Substitutions in an antibody Fv against RsfS

The target was ribosomal silencing factor RsfS from Pseudomonadota: MNTDQITAAVVEAIEDIKGQDIVVLDVSAQSSLFERMVIASADSTRQTKAIAHNVQEKLKEAGIPDQGIEGLASGEWVLLDLGSVIVHVMQPAVRQYYNLEALWSAAADQRSRRQSEA

The starting Fv, with each chain numbered sequentially: VH: QVQLVQSGAEVKKPGASVKVSCKAFGYTFTFYLIHWVRQAPGQGLEWVGWIWPLVGITNYAQKFQGRVTMTRDTSISTAYMELSRLRSDDTAVYYCAREEIPGRYLDIWGQGTMVTVSS VL: DIQMTQSPSSVSASVGDRVTIACRASESVSKYLNWYQQRPGKAPQLLIYAADNLQSGVPSRFSGSGSGTDFTLTINSLQPEDFATYYCQQTYTSPWTFGGGTKLEIK

Predicted structure:
């Protein structure tokens, strides 16, 4: 499976468990470690864990075992490493606090300005 | 054993830059935030900012914006903090510390790096 | 920025005493308040996170309480190793800010 196919499978697995506010970020221009970041929210820590487990299971069935998972103990922010795709399932308050989307966009904008000034 | 080991003491003149390193042992470096906190002699603790080693994203306290750069080398599990245009009031011990995400607390601290800025 | 005020700035006490240290935030930080211990010449060490959760390996004589703007660290039956400086820290919003510290000295 390529990165686009993995991403599509991840989004479907999140939707299966009613994950909310799904955002896919293309980070391939900014990172050599991975290509996509998928961010989603869940209303409870139990639902966050359930989403993460479903993503893990569905991708394993499709031949893409995860390379690591963190945050299952609390369920406030679960991170799943699928190689080219990194999945974040976060409580809404945690997602707002860390605001990865805005921080990533600001970093990309700053990098672009430096390149155009050269 | 989980630990953070920092580079040695530095003596700098005003206007120079300093780069402090922080090497992580005993845990998956990319899955935890690294914060930098400084302490001037006889003073309290001041938060400088953090880096997320997995993705390279940073967040700096406004006071340091434009003078601080945090980077990392994931191949050697090492974080860096560079502070430029040093002034005498930048003299402090600089600590790196780990945040277990999303704990919002610093559970493991490096031993500290003394940076002295004197004319 | 949220300012953190600790009181007292220093306290003298004897081994076996009970000590209470206060921390006040300039605006509500909910329960996002941590306590650290710093022994002379050493890095800070986490004692308590999220106002009242004791970090693994920290003796049970330490306890924390509070929410919103007013927080307390309590040390029951002081031991010789407890003579250090204590800092509170809010992590509700960026920038993270620390209290000015409370130095606990042997009487």
């Amino acid at each position: 499976m390529n990165t686009d196919q993995i991403t599509a499978a991840v989004v479907e697995a999140i939707e299966d468990i009613k994950g909310q506010d799904i955002v896919v970020l293309d980070v391939s221009a900014q990172s050599s470690l991975f290509e996509r970041m998928v961010i989603a929210s869940a209303d409870s820590t139990r639902q966050t864990k359930a989403i993460a487990h479903n993503v893990q299971e569905k991708l394993k069935e499709a031949g893409i075992p995860d390379q690591g998972i963190e945050g299952l103990a609390s369920g406030e922010w679960v991170l799943l490493d699928l190689g080219s795709v990194i999945v974040h399932v976060m409580q809404p308050a945690v997602r707002q606090y860390y605001n990865l989307e805005a921080l990533w966009s600001a970093a990309a904008d700053q990098r672009s300005r430096r390149q155009s000034e050269a | 054993q989980v630990q953070l080991v920092q580079s040695g003491a530095e003596v700098k003149k005003p206007g120079a830059s300093v780069k402090v390193s922080c090497k992580a042992f005993g845990y998956t470096f990319t899955f935890y935030l690294i914060h930098w906190v400084r302490q001037a002699p006889g003073q309290g603790l001041e938060w400088v900012g953090w880096i997320w080693p997995l993705v390279g994203i940073t967040n700096y306290a406004q006071k340091f914006q434009g003078r601080v750069t945090m980077t990392r080398d994931t191949s050697i599990s090492t974080a860096y903090m560079e502070l430029s245009r040093l002034r005498s009031d930048d003299t402090a011990v600089y600590y790196c510390a780990r945040e277990e995400i999303p704990g919002r607390y610093l559970d493991i601290w490096g031993q500290g790096t003394m940076v002295t800025v004197s004319s | 920025d949220i300012q953190m005020t600790q009181s007292p700035s220093s306290v003298s006490a004897s081994v076996g005493d009970r000590v209470t240290i206060a921390c006040r935030a300039s605006e509500s930080v909910s329960k996002y308040l941590n306590w650290y211990q710093q022994r002379p010449g050493k890095a800070p060490q986490l004692l308590i996170y999220a106002a009242d959760n004791l970090q693994s390996g920290v003796p049970s004589r330490f306890s924390g309480s509070g929410s919103g703007t007013d927080f307390t660290l309590t040390i029951n039956s002081l031991q010789p190793e407890d003579f250090a400086t204590y800092y509170c820290q809010q992590t509700y919003t960026s920038p993270w800010t620390f209290g000015g510290g409370t130095k606990l000295e042997i009487k």

Every structure and binding outcome described here came from computation, and none was measured.

1. The starting design was the first incumbent, or best design so far. Heavy R104W replaced a CDR-H3 arginine that lay against target Y97. Modelled in complex with the target, the variant was seemingly a far weaker binder. It had no reliable pose to inspect, but a rigid indole may have been a poor stand-in for a flexible, charged side chain.

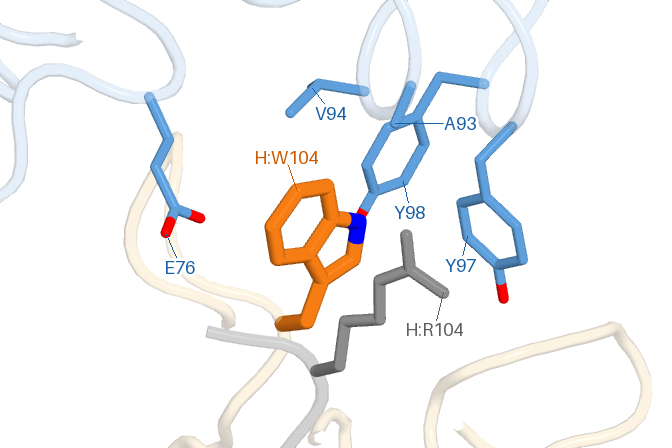
Heavy R104W near target E76, A93, V94, Y97 and Y98, with the old side chain gray, the new one orange and target residues blue. Here and below, any dashes link polar atoms that lie close in one sampled model; the discussion ignores those that don't recur across predictions.

2. Heavy L33I altered a CDR-H1 leucine that grazed target Y98, and light T91M a CDR-L3 threonine whose backbone hydrogen-bonded to target Y97. Once both were introduced, the Fv became a far weaker predicted binder and the pair was dropped. Its placement on the target was uncertain, and neither substitution could be blamed alone.

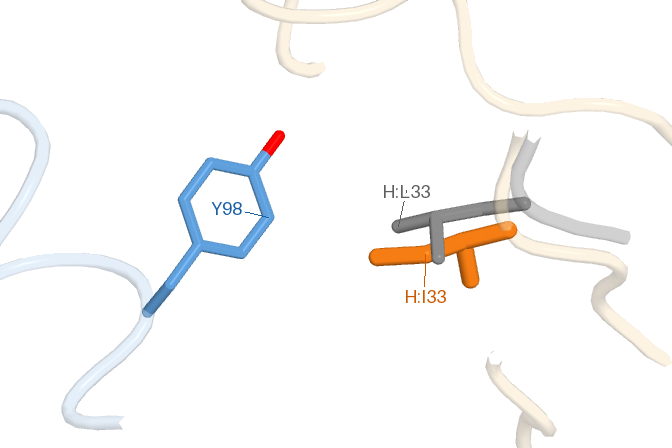
Heavy L33I beside target Y98.

3. Heavy F31N changed a CDR-H1 ring resting on target E70 and L79, while heavy I57L changed a CDR-H2 residue touching target L103 and W104. With these substitutions, the modelled association deteriorated, and the incumbent stayed. No dependable pose emerged. Lost aromatic surface, altered branching or both may have loosened the packing.

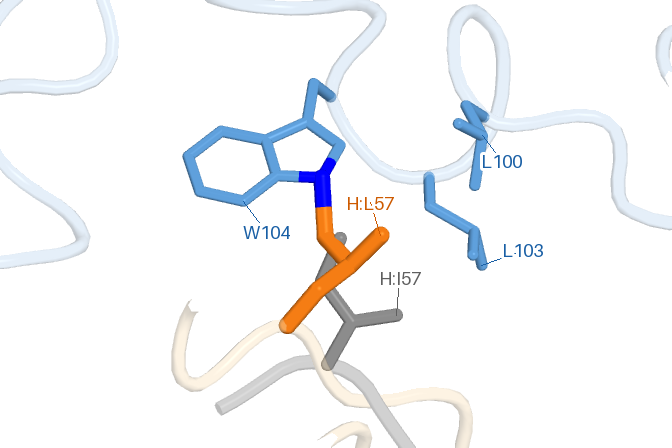
Heavy I57L with target L100, L103 and W104.

4. Heavy L33I, next to target Y98, was paired with heavy V55I, at a CDR-H2 valine nestled against target F34 and W104. The computed verdict was essentially unchanged binding, so neither was kept. Heavy I33 packed against target Y98, but heavy I55 only brushed target Q30 and M37, and light T91 lost its backbone hydrogen bond. Gains and losses may have cancelled. The tolerance of heavy L33I here cast suspicion on light T91M in variant 2.

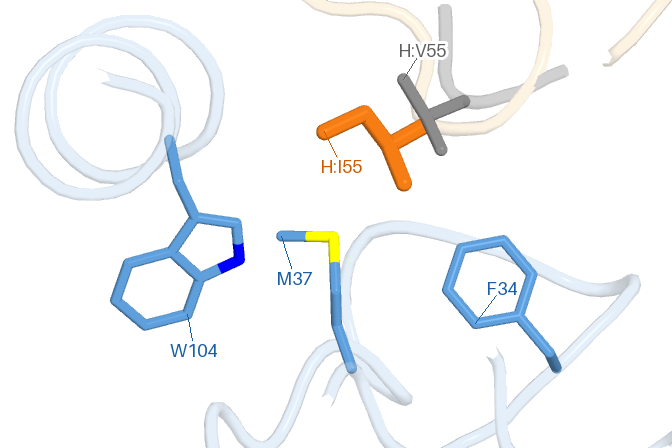
Heavy V55I with target F34, M37 and W104.

5. Heavy R104M put methionine in place of the arginine lying on target Y97. The predicted call was greatly reduced binding, leaving the incumbent in place. The complex could not be placed reliably. Methionine is long and flexible but neutral, so flexibility alone apparently did not suffice.

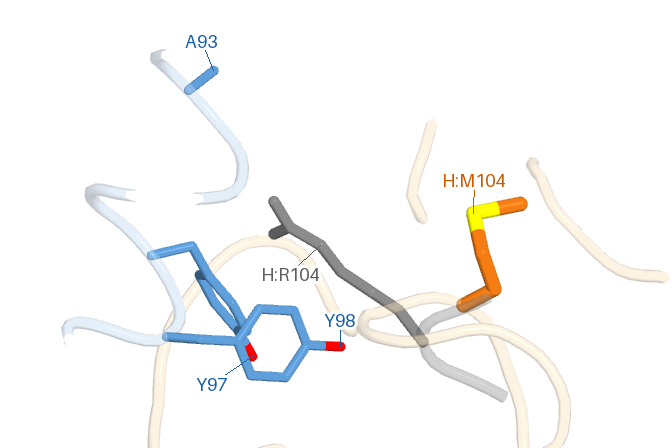
Heavy R104M laid onto the incumbent's pose, with target A93, Y97 and Y98.

6. Heavy R104L and light Y92E altered two neighbors of target Y97: the arginine packed against it, and the CDR-L3 tyrosine skimmed it. The modelled variant was seemingly a much weaker binder and was set aside. It gave no trustworthy contacts. Although the two effects could not be separated, the result fitted the earlier losses with hydrophobic residues at heavy position 104.

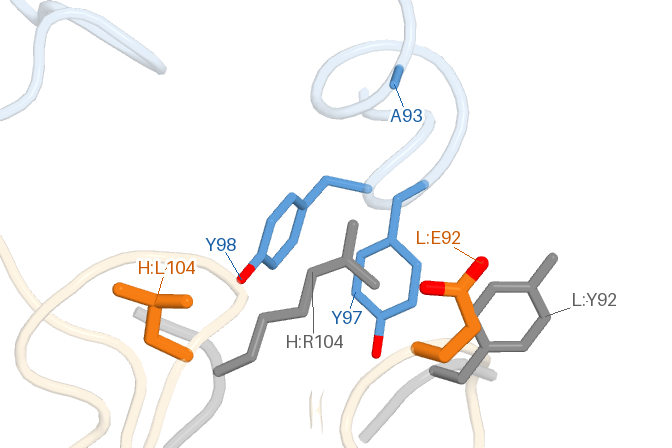
Heavy R104L and light Y92E laid onto the incumbent's pose, with target A93, Y97 and Y98.

7. Heavy I101Y enlarged a CDR-H3 residue that touched target W77, and heavy R104K kept a positive charge at the position contacting target Y97. Once these were made, the Fv was predicted to bind far more weakly than the incumbent. The pose was unresolved, so crowding by the larger tyrosine remained only a possibility.

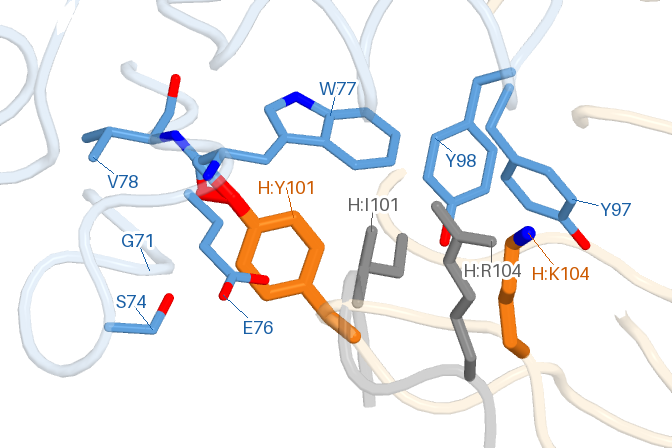
Heavy I101Y and R104K with target G71, S74, E76, W77, V78, Y97 and Y98.

8. Heavy E99Q neutralized a CDR-H3 glutamate that hydrogen-bonded to target Y98. With this substitution, the predicted association worsened, and the glutamate stayed. There was no firm pose to explain why. A carboxylate generally accepts a hydrogen bond from tyrosine more strongly than an amide does, which may have mattered here.

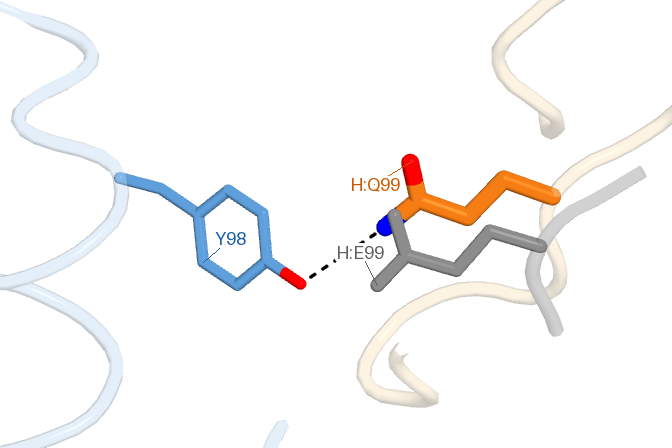
Heavy E99Q beside target Y98.

9. Heavy R104K, this time alone, replaced the arginine against target Y97. The computed verdict was reduced binding, again without a reliable pose, and arginine was retained. Lysine cost less than tryptophan or methionine had, suggesting that charge helped but that arginine's reach or flat guanidinium group also counted. The steeper loss in variant 7 implied an added cost from heavy I101Y.

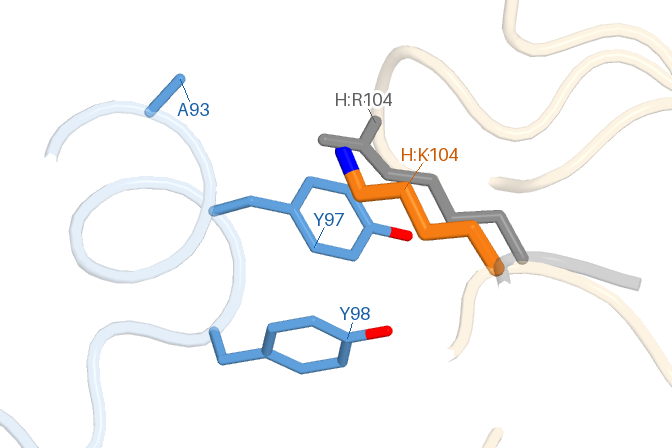
Heavy R104K with target A93, Y97 and Y98.

10. Heavy T58W placed a large ring at a CDR-H2 position that had no consistent target contact. The predicted call was little change in binding, and the incumbent stood. The tryptophan only grazed target L103 and Q110, probably burying too little surface to matter.

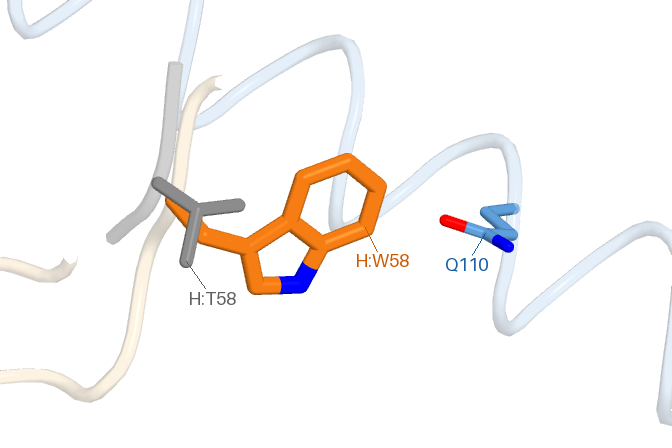
Heavy T58W near target Q110.

11. Heavy W52Y exchanged a CDR-H2 tryptophan that sat against target H88 and L100. Modelled with the target, this variant was seemingly a far stronger binder, and it became the incumbent. The tyrosine kept those contacts, added packing against target W77 and hydrogen-bonded to target H88. Nearby, heavy V55 gained contact with target M37, and heavy I57 with target L100. The smaller ring probably let the loop settle closer while offering the histidine a polar partner.

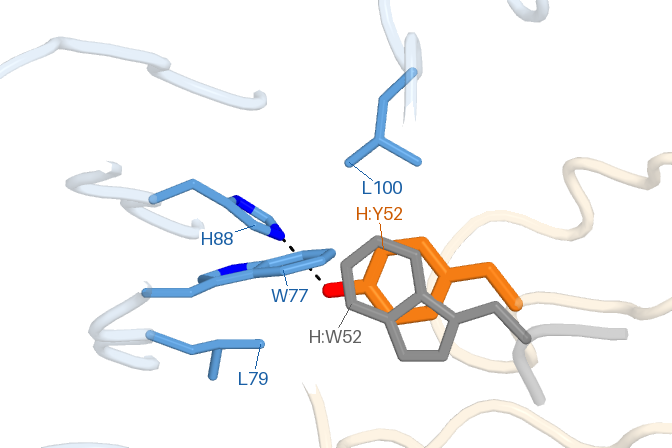
Heavy W52Y with target W77, L79, H88 and L100.

12. Heavy F31Y added a hydroxyl to the CDR-H1 ring resting on target E70 and L79. Once it was introduced, the Fv became a tighter predicted binder and the new incumbent. The tyrosine extended its packing to target G68 and D81 and hydrogen-bonded to that aspartate, while heavy Y32 gained packing and a hydrogen bond with target E70. These gains apparently outweighed the loss of heavy P102's contact with target V94 and of light T91's backbone bond to target Y97.

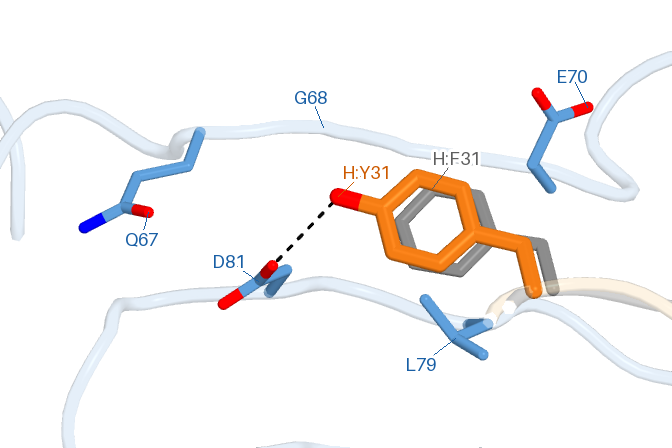
Heavy F31Y with target Q67, G68, E70, L79 and D81.

13. Heavy Y32H replaced the CDR-H1 tyrosine now bonded to target E70, and heavy G103K replaced a CDR-H3 glycine that lightly touched target Y98. With both, the modelled association improved, and the pair was carried forward. The histidine still lay against target E70 but without the hydrogen bond, and the lysine scarcely reached target Y98. Heavy I101 and P102 gained packing against target Y98 and V94 respectively, although heavy E100 came close to the like-charged target E70. Better seating of CDR-H3 may have helped, but the substituted residues' own contacts did not explain the gain.

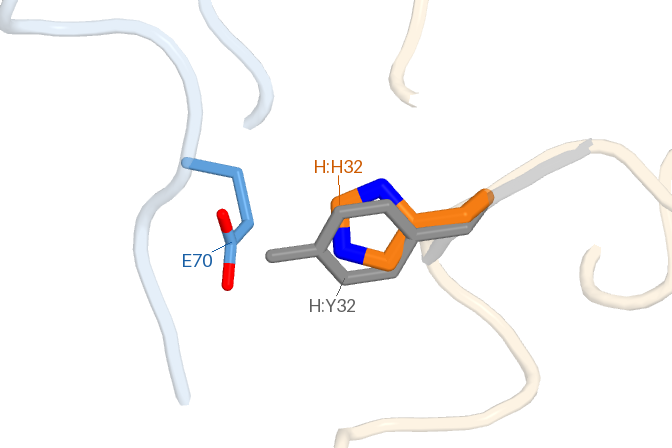
Heavy Y32H beside target E70.

14. Heavy T30K changed a CDR-H1 threonine with no lasting target contact, and heavy H32Y restored tyrosine where histidine lay against target E70. The computed verdict was improved binding, making this the incumbent. The lysine formed a salt bridge with target D81, while the tyrosine only skimmed target E70. Heavy L54 traded target F34 for L79, heavy T74 lost contact with target L33, and heavy E100 was no longer close to target E70. Better charge matching was a plausible reason, though neither substitution was tested alone.

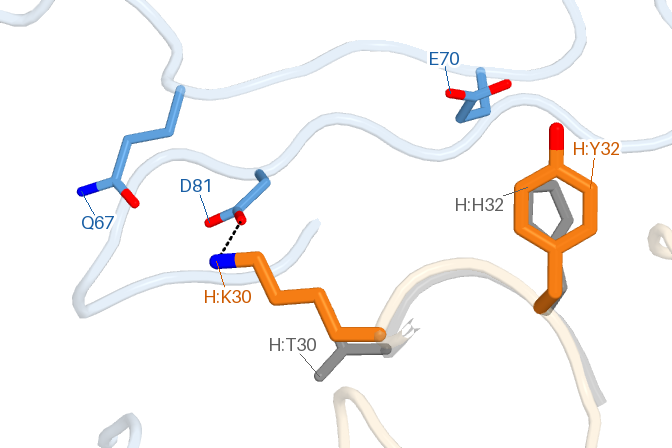
Heavy T30K and H32Y with target Q67, E70 and D81.

Variant 14 was the best overall, with a confidently modelled interface and far better predicted binding than the start. It carried heavy T30K, F31Y, W52Y and G103K: VH: QVQLVQSGAEVKKPGASVKVSCKAFGYTFKYYLIHWVRQAPGQGLEWVGWIYPLVGITNYAQKFQGRVTMTRDTSISTAYMELSRLRSDDTAVYYCAREEIPKRYLDIWGQGTMVTVSS VL: DIQMTQSPSSVSASVGDRVTIACRASESVSKYLNWYQQRPGKAPQLLIYAADNLQSGVPSRFSGSGSGTDFTLTINSLQPEDFATYYCQQTYTSPWTFGGGTKLEIK

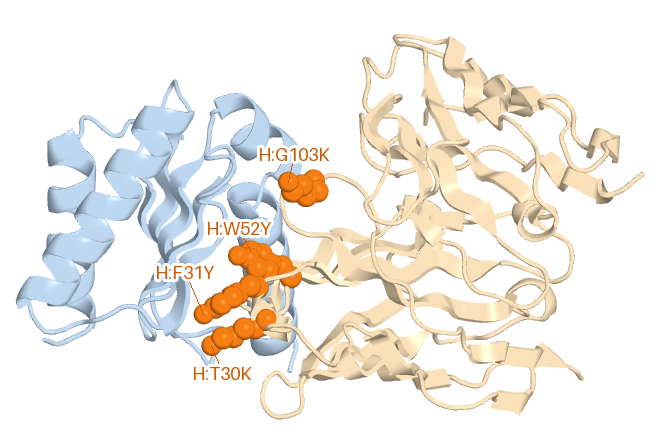
The final complex, with the target pale blue, the binder pale orange and side chains that differ from the start as orange spheres.

Against RsfS, the predictions favored hydrophobic packing combined with well-placed polar groups. On the target's strands, they preferred tyrosine at heavy 52 to bond with target H88, and tyrosine at heavy 31 to bond with target D81. Lysine at heavy 30 also complemented that aspartate, although it and heavy K103 were supported only by paired substitutions. Heavy W50, L54, V55 and I57 supplied nonpolar cover for target F34, M37, L79, I86, L100, L103 and W104.

Around the target's helical Y97 and Y98, the predictions favored keeping arginine at heavy 104 and glutamate at heavy 99. Compact heavy I101 and P102 lay against target W77 and Y98, while light W96 and the backbone of light T91 bonded to target Y97. The changes to avoid were replacing heavy R104, even with lysine, and neutralizing heavy E99. Less certainly, the predictions also disfavored extra bulk at heavy 101 or light 91, and a large ring at the peripheral heavy 58 brought no evident benefit.